A tryptophan on a β-strand was the landmark of this site, with valines, threonines and histidines on the same and nearby strands. The target was a SnoaL-like protein from Microbacterium, possibly a single domain of it, and the binder was a 65-residue helical minibinder. Nothing here was measured: every structure and every effect on binding came from computation.

Target sequence: MTASETLARYIAATNTHDFDEVQQLLDASAVYYFGDATCAGLAAVRAYFERTWALIPDEDYGAEDITWVVDAADAAVAVYTYRWSGHIDGQTRSGSGRATNVFHRTDSGWRLVHEHLSAGSAEEAGAGSDGDDICHSDR

Starting binder: QEKRVLTDEEFLAYIDRLIEERSGPGFFRLLDALERVLGPDESPVVQEALDRMRAARAADEAAAQ

A model of the two together, with the target as the first chain:
């Protein structure tokens, strides 16, 4: 399993809306930065994903224009345009930006260590730009 | 699917953009992750990128004093 195949599986896993699928591709100490929210470790990441899926039950998440900025034997870093869409309270919502994924190769395969979301060419769909303002505080 | 890999110059330009757009805590977490997975024997361009990010972190820490 390559890092590129692992990224494709990660995107597919997030679209199952089942964190047990996502967790299999994550490092145990994975950290996500969602803009103004940081989730450190699997319990915090699970809680964030499950709240998001409860808010947006039909969320569809995708990665476009994947480019690898590091491609080493046991470390890989990908950059891509992320896009999501779905409905919140019956209103169409969507968003996009730039994602940086950091992968590390273990004896059991590649694992996602960090996902960093940053501003890119932001777009707004028919819903406003409310985004997900629910910040997770891991205490 | 064909893998795209940035040239050295494209990579450093991307890093410079991340530095320019940085939002304190998120940037520190990204740098921590990179330092965890990238060894001391990475290519010279990777070491230059890490040095630029470290300098930006140091500047932010000094400004917070």
């Amino acid at each position: 399993m390559t890092a590129s195949e692992t990224l494709a599986r990660y995107i597919a896993a997030t679209n199952t809306h089942d964190f047990d699928e996502v967790q299999q591709l994550l490092d145990a100490s994975a950290v996500y930065y969602f803009g103004d929210a940081t989730c450190a470790g699997l319990a915090a990441v699970r809680a964030y994903f499950e709240r998001t899926w409860a808010l947006i039950p039909d969320e569809d998440y995708g990665a476009e224009d994947i480019t690898w900025v590091v491609d080493a034997a046991d470390a890989a870093v990908a950059v891509y345009t992320y896009r999501w869409s779905g409905h919140i309270d019956g209103q169409t919502r969507s968003g996009s930006g730039r994602a940086t994924n950091v992968f590390h190769r273990t004896d059991s395969g590649w694992r996602l260590v960090h996902e960093h979301l940053s501003a890119g060419s932001a777009e707004e769909a028919g819903a406003g730009s409310d985004g997900d303002d629910i910040c997770h505080s891991d205490r | 699917q064909e893998k795209r890999v940035l040239t050295d110059e494209e990579f450093l330009a991307y890093i410079d953009r991340l530095i320019e757009e940085r939002s304190g805590p998120g940037f520190f977490r990204l740098l921590d992750a990179l330092e965890r997975v990238l060894g001391p024997d990475e290519s010279p361009v990777v070491q230059e990128a890490l040095d630029r990010m470290r300098a930006a972190r140091a500047a932010d820490e000094a400004a917070a004093q």

In the starting model, the binder's N-terminal loop ran alongside target Trp68, sharing backbone hydrogen bonds with it, while helices 1 and 2 lay across the strands. Each candidate made one substitution in the template, the best design up to that point.

## Candidate 1: L30K

Binder Leu30, in helix 2, rested against target His114 and His116. With L30K, predicted recognition of the target deteriorated sharply. No reliable bound arrangement emerged, perhaps because lysine brought a charge into a sheltered spot where shedding water was costly. The template was unchanged.

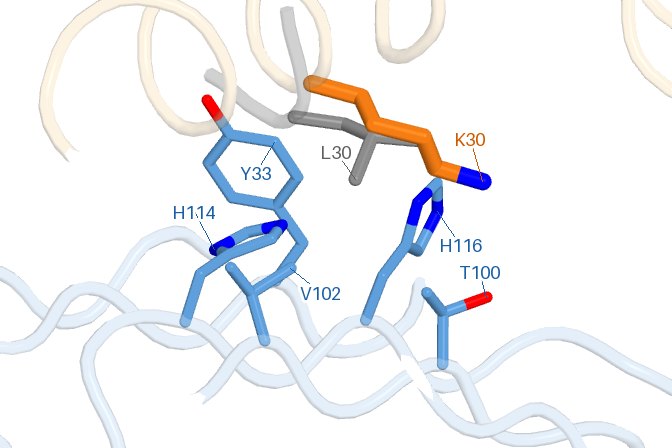
L30K near target Tyr33, Thr100, Val102, His114 and His116, with the old side chain gray, the new one orange and target residues blue. Throughout, dashed lines are the polar contacts of just the one model drawn; some don't hold up in repeat predictions, and the text doesn't count them.

## Candidate 2: V46I

Binder Val46, in helix 3, had no lasting contact with the target. With V46I included, the binder was predicted to outbind the template, and replaced it. Ile46 just reached target Val70. Binder Phe11 also met Val70 and binder Tyr14 met Val69, while contacts with target Arg98 and Val113 lapsed. The extra methylene may have filled out this hydrophobic patch.

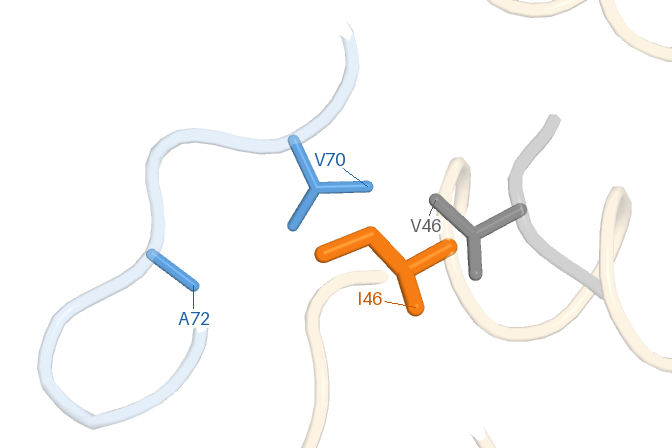
V46I beside target Val70 and Ala72.

## Candidate 3: S23D

Binder Ser23, in the loop between helices 1 and 2, lay clear of the target. With S23D in place, modelled binding was about the same. Aspartate found no partner either, its charge presumably staying in water. It was not kept.

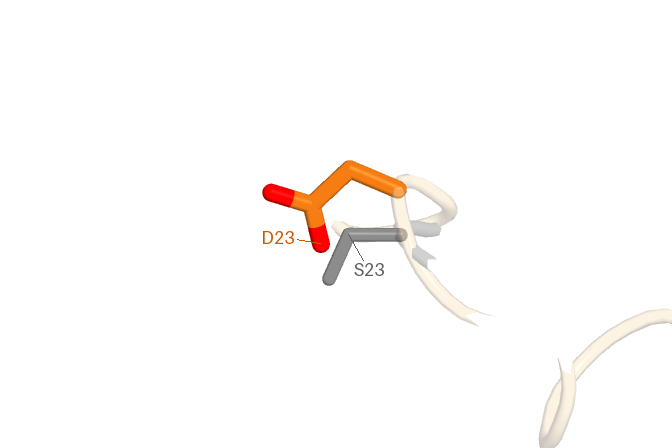
S23D, with no target residue close enough to draw.

## Candidate 4: L12R

Binder Leu12, in helix 1, did not engage the target. Once L12R was made, predicted recognition improved greatly, and this became the template. Arg12 stayed off the target too, although binder Val5 now met target Trp68 and binder Arg36 hydrogen-bonded to the backbone of target Val113. These shifts hardly explained so large a gain; arginine may simply have suited a helix position flanked by acidic residues.

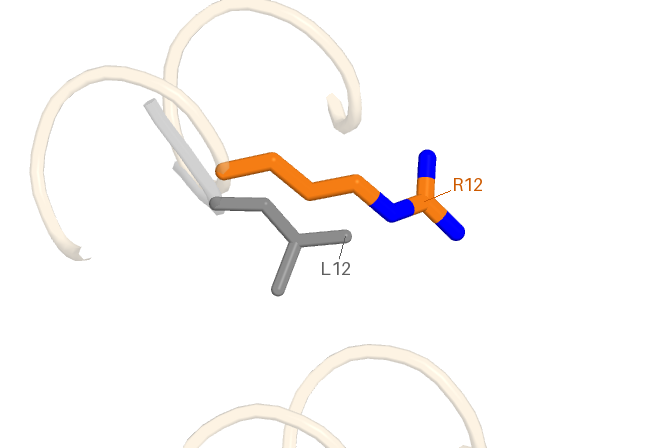
L12R, with no target residue within drawing range.

## Candidate 5: P40N

Binder Pro40, in the loop after helix 2, made no stable target contact. Carrying P40N, the binder was expected to outbind the template, and the substitution joined V46I and L12R. Asn40 touched nothing on the target, but binder Tyr14, Leu34 and Arg36 settled against target Val79, Val102 and Val113, respectively, while the contacts gained with L12R disappeared. A more flexible loop may have let the helices seat better.

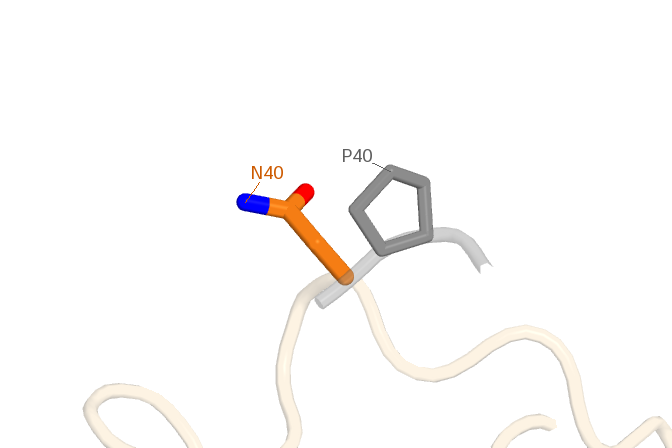
P40N, with no target residue near enough to show.

## Candidate 6: R29N

Binder Arg29, in helix 2, lay against target Tyr33 and Thr38, hydrogen-bonded to Thr38 and formed a salt bridge with target Asp138. With R29N in place, computed binding was much the same. Asparagine retained only the hydrogen bond, and binder Leu30 leaned onto target His114. The salt bridge therefore seemed dispensable, but the template kept its arginine.

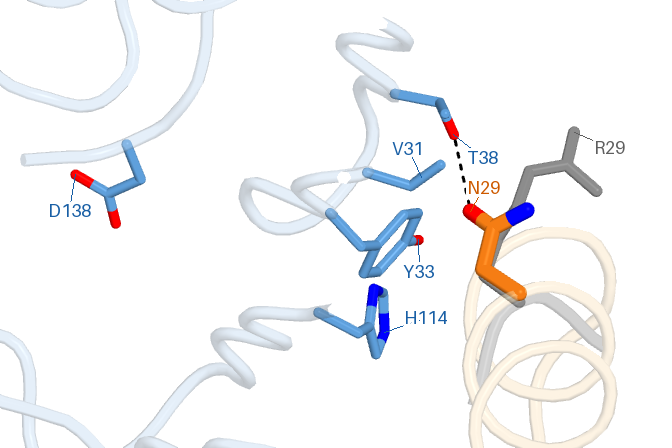
R29N among target Val31, Tyr33, Thr38, His114 and Asp138.

## Candidate 7: L6R

Binder Leu6, in the N-terminal loop, contacted target Thr67 and Val69 and shared a backbone hydrogen bond with Trp68. After L6R, predicted recognition continued essentially unaltered. Arg6 left the target, and binder Lys3 and Arg4 lost contacts, but binder Glu2 met target Ile66 and hydrogen-bonded to target Ser4 and Trp68. This alternative grip may have offset the losses. The template stood.

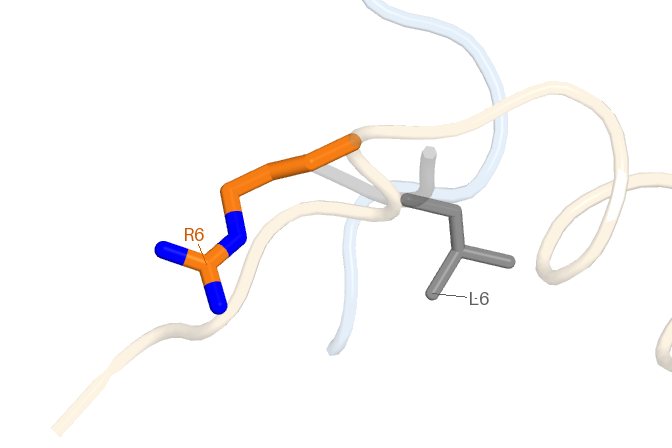
L6R, with the old binder laid onto the new pose and no target residue close enough to draw.

## Candidate 8: P25N

Binder Pro25, at the start of helix 2, only grazed target Tyr33. With P25N included, the binder was predicted to track the template closely. Asparagine grazed the same ring, suggesting that proline's rigidity was not needed here. It was not carried forward.

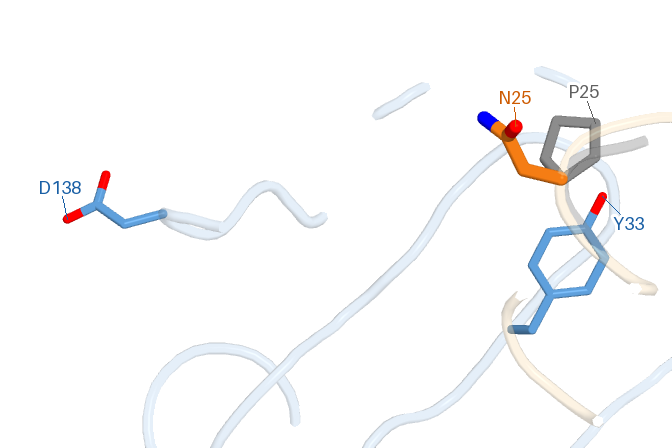
P25N near target Tyr33 and Asp138.

## Candidate 9: K3R

Binder Lys3, in the N-terminal loop, lay on target Trp68 and formed a salt bridge with Asp71. With K3R in place, modelled binding stayed about level. Arginine preserved both interactions, and binder Phe11 picked up target Val70. Either long, positive side chain apparently could cover the indole and reach the carboxylate. Lysine stayed.

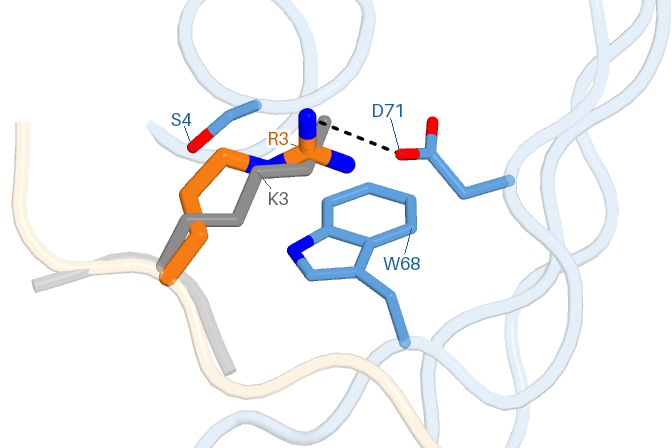
K3R with target Ser4, Trp68 and Asp71.

## Candidate 10: Y14M

Binder Tyr14, in helix 1, covered target Val69 and Val79. When Y14M was made, predicted recognition fell steeply, and the candidate was dropped. The binder could no longer be placed with confidence. Flexible methionine, though hydrophobic, probably could not replace a broad, rigid ring over these valines.

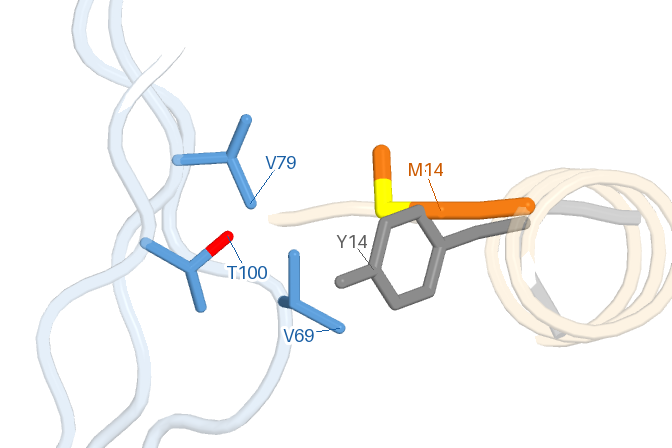
Y14M near target Val69, Val79 and Thr100.

## Candidate 11: P25W

Binder Pro25 again offered just a glancing contact with target Tyr33. Carrying P25W, the binder was expected to keep pace with the template. Even tryptophan only brushed Tyr33, so its bulk probably pointed into solvent instead of stacking. The template was retained.

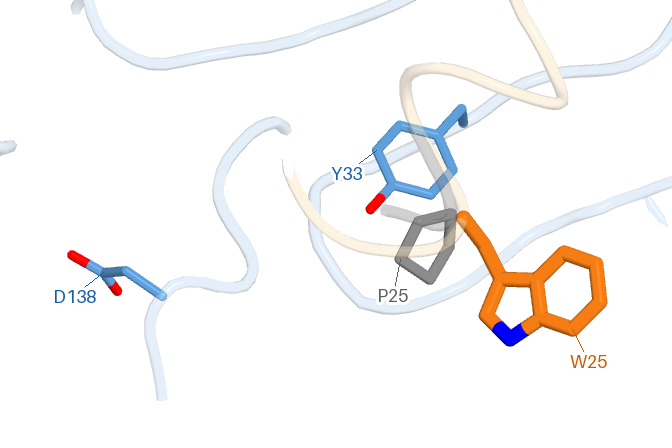
P25W near target Tyr33 and Asp138.

## Candidate 12: V5D

Binder Val5, in the N-terminal loop, sat against target Asp71. With V5D in place, computed binding was far worse. Asp5 lost touch with the target, binder Lys3 left Trp68, and binder Arg4 lost Thr67 and its backbone bond to Trp68, although binder Phe11 gained Val70. Aspartate favors extended backbones less than valine does, and may also have been repelled by Asp71. It was discarded.

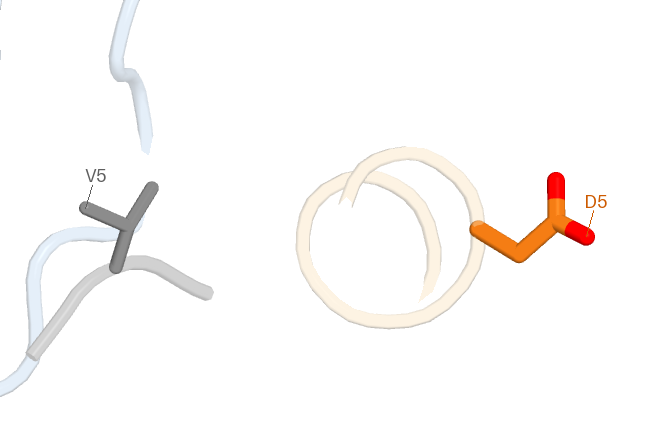
V5D, with the old binder laid onto the new pose and no target residue in drawing range.

## Candidate 13: Q1L

Binder Gln1, at the tip of the chain, held no steady contact with the target. After Q1L, predicted recognition was practically unchanged. Leucine made none either, presumably because the terminus was too loose to bury it. The template remained.

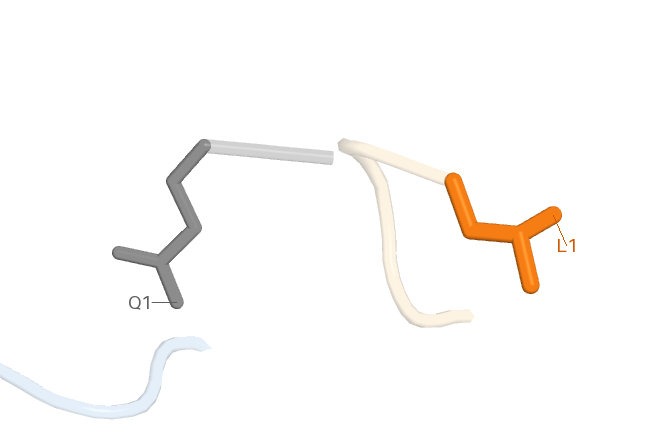
Q1L, with the old binder laid onto the new pose and no target residue near enough to show.

## Candidate 14: V5P

Binder Val5 still rested on target Asp71. With V5P included, the binder was predicted to underperform the template by a wide margin. Proline made no lasting contact, binder Arg4 and Leu6 left target Thr67, and Arg4 lost its backbone bond to Trp68. Binder Arg17 also approached the like-charged target Arg98. Since neutral proline disrupted the pairing as aspartate had, valine's preference for an extended backbone seemed the shared explanation. Valine stayed.

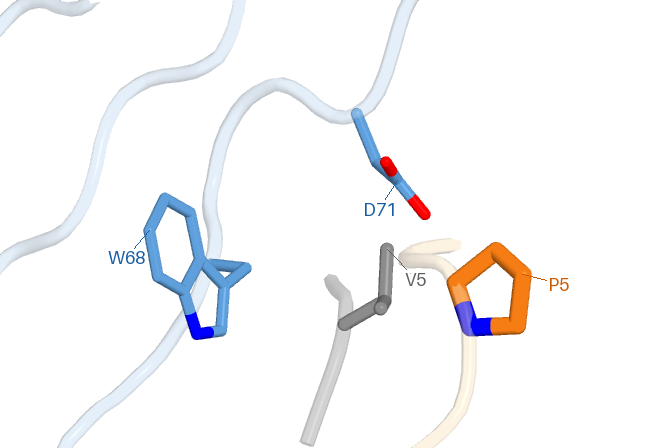
V5P beside target Trp68 and Asp71.

## Candidate 15: P25K

Binder Pro25 skimmed target Tyr33, as before. With P25K in place, modelled binding was about equal to the template's. Lysine skimmed it too and formed no salt bridge with target Asp138. The position appeared too peripheral to discriminate among side chains, and proline was left in place.

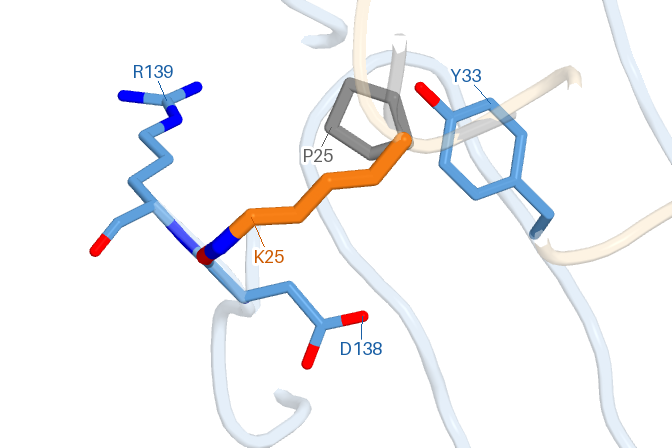
P25K near target Tyr33, Asp138 and Arg139.

## Candidate 16: L30E

In this template, binder Leu30 lightly touched target Thr100, Val102, His114 and His116. Once L30E was made, predicted recognition deteriorated severely. Glutamate pressed on Thr100, while binder Leu34 lost target Val102 and binder Arg36 and Val37 lost Val113. With both signs of charge disfavored, the spot appeared to need a nonpolar occupant. Leucine was retained.

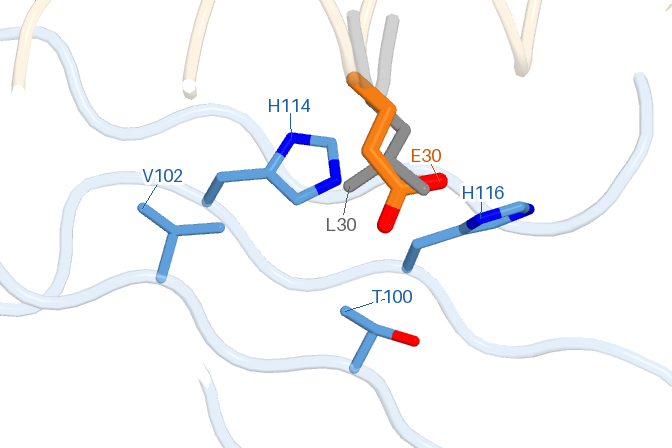
L30E among target Thr100, Val102, His114 and His116.

## Candidate 17: L30H

Binder Leu30 had the same light contacts with target Thr100, Val102, His114 and His116. Carrying L30H, the binder was expected to fall far short of the template. Histidine hydrogen-bonded to Thr100 and lay against it and His116, but binder Ala33 lost target Val102 and binder Val37 lost Val113. A polar side chain again seemed to unseat helix 2, despite the new bond. It was set aside.

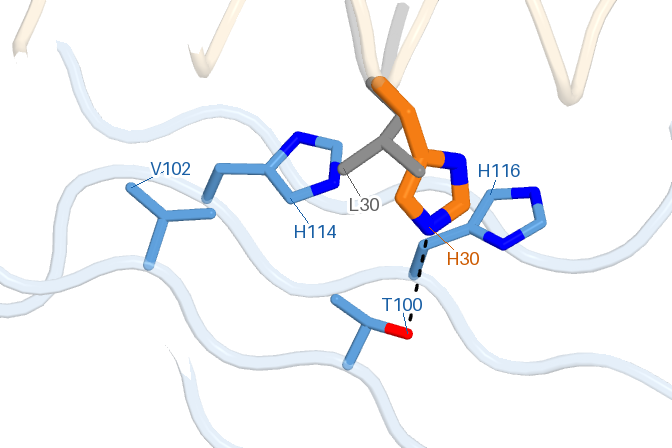
L30H among target Thr100, Val102, His114 and His116.

## Candidate 18: F11M

Binder Phe11, in helix 1, sat on target Val69. With F11M in place, computed binding was much poorer, and no dependable complex emerged. As at position 14, methionine seemed unable to stand in for a ring, which may also have braced the binder's own fold. Phenylalanine stayed.

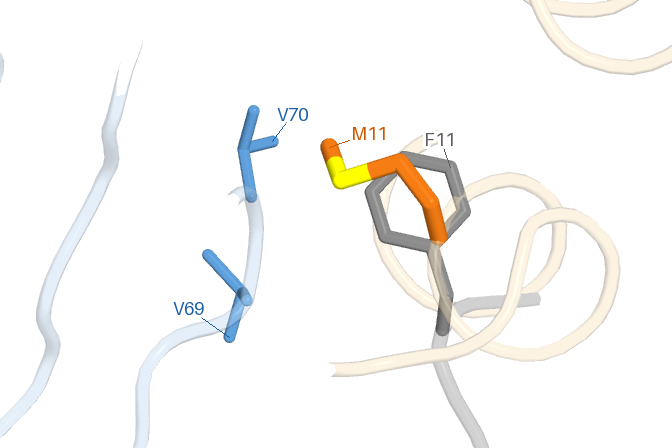
F11M beside target Val69 and Val70.

## Candidate 19: L38A

Binder Leu38, at the end of helix 2, contacted target Val70 and Ala75. After L38A, predicted recognition dropped heavily. Alanine scarcely reached Ala75, and binder Leu34 and Arg36 lost target Val102 and Val113. The shorter side chain probably left a hydrophobic gap that loosened the helix. It was not kept.

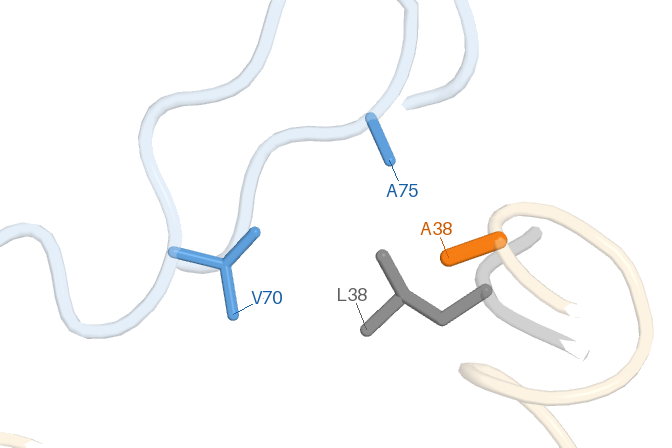
L38A beside target Val70 and Ala75.

## The resulting binder

The best design combined V46I, L12R and P40N. It was predicted to bind far better than the starting binder, with a confidently modelled interface.

Final binder: QEKRVLTDEEFRAYIDRLIEERSGPGFFRLLDALERVLGNDESPVIQEALDRMRAARAADEAAAQ

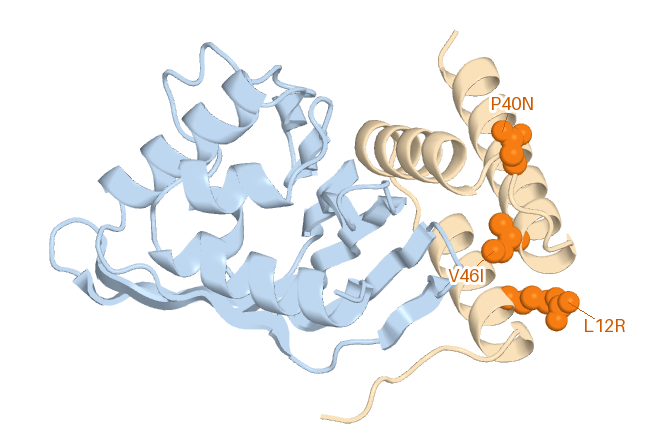
The whole final complex, with the target pale blue, the binder pale orange and side chains that differ from the start as orange spheres.

The predictions favored aromatic rings at binder positions 11 and 14, over target Val69 and Val79, and leucines at 30 and 38, facing the target's His114 region and its Val70 and Ala75. Binder Ala33, Leu34 and Val37 completed the nonpolar face around target Val102, and binder Arg36 paired with target Asp27, though these were never varied. Along target Trp68, the models preferred an extended loop with valine at position 5 and accepted lysine or arginine at 3.

Binder positions 1, 6, 23, 25 and 29 tolerated the substitutions tried. The predicted gains came from the margins, with isoleucine at 46, arginine at 12 and asparagine at 40. The changes to avoid, by these predictions, were charged or polar residues at 30, methionine at 11 or 14, alanine at 38, and aspartate or proline at 5.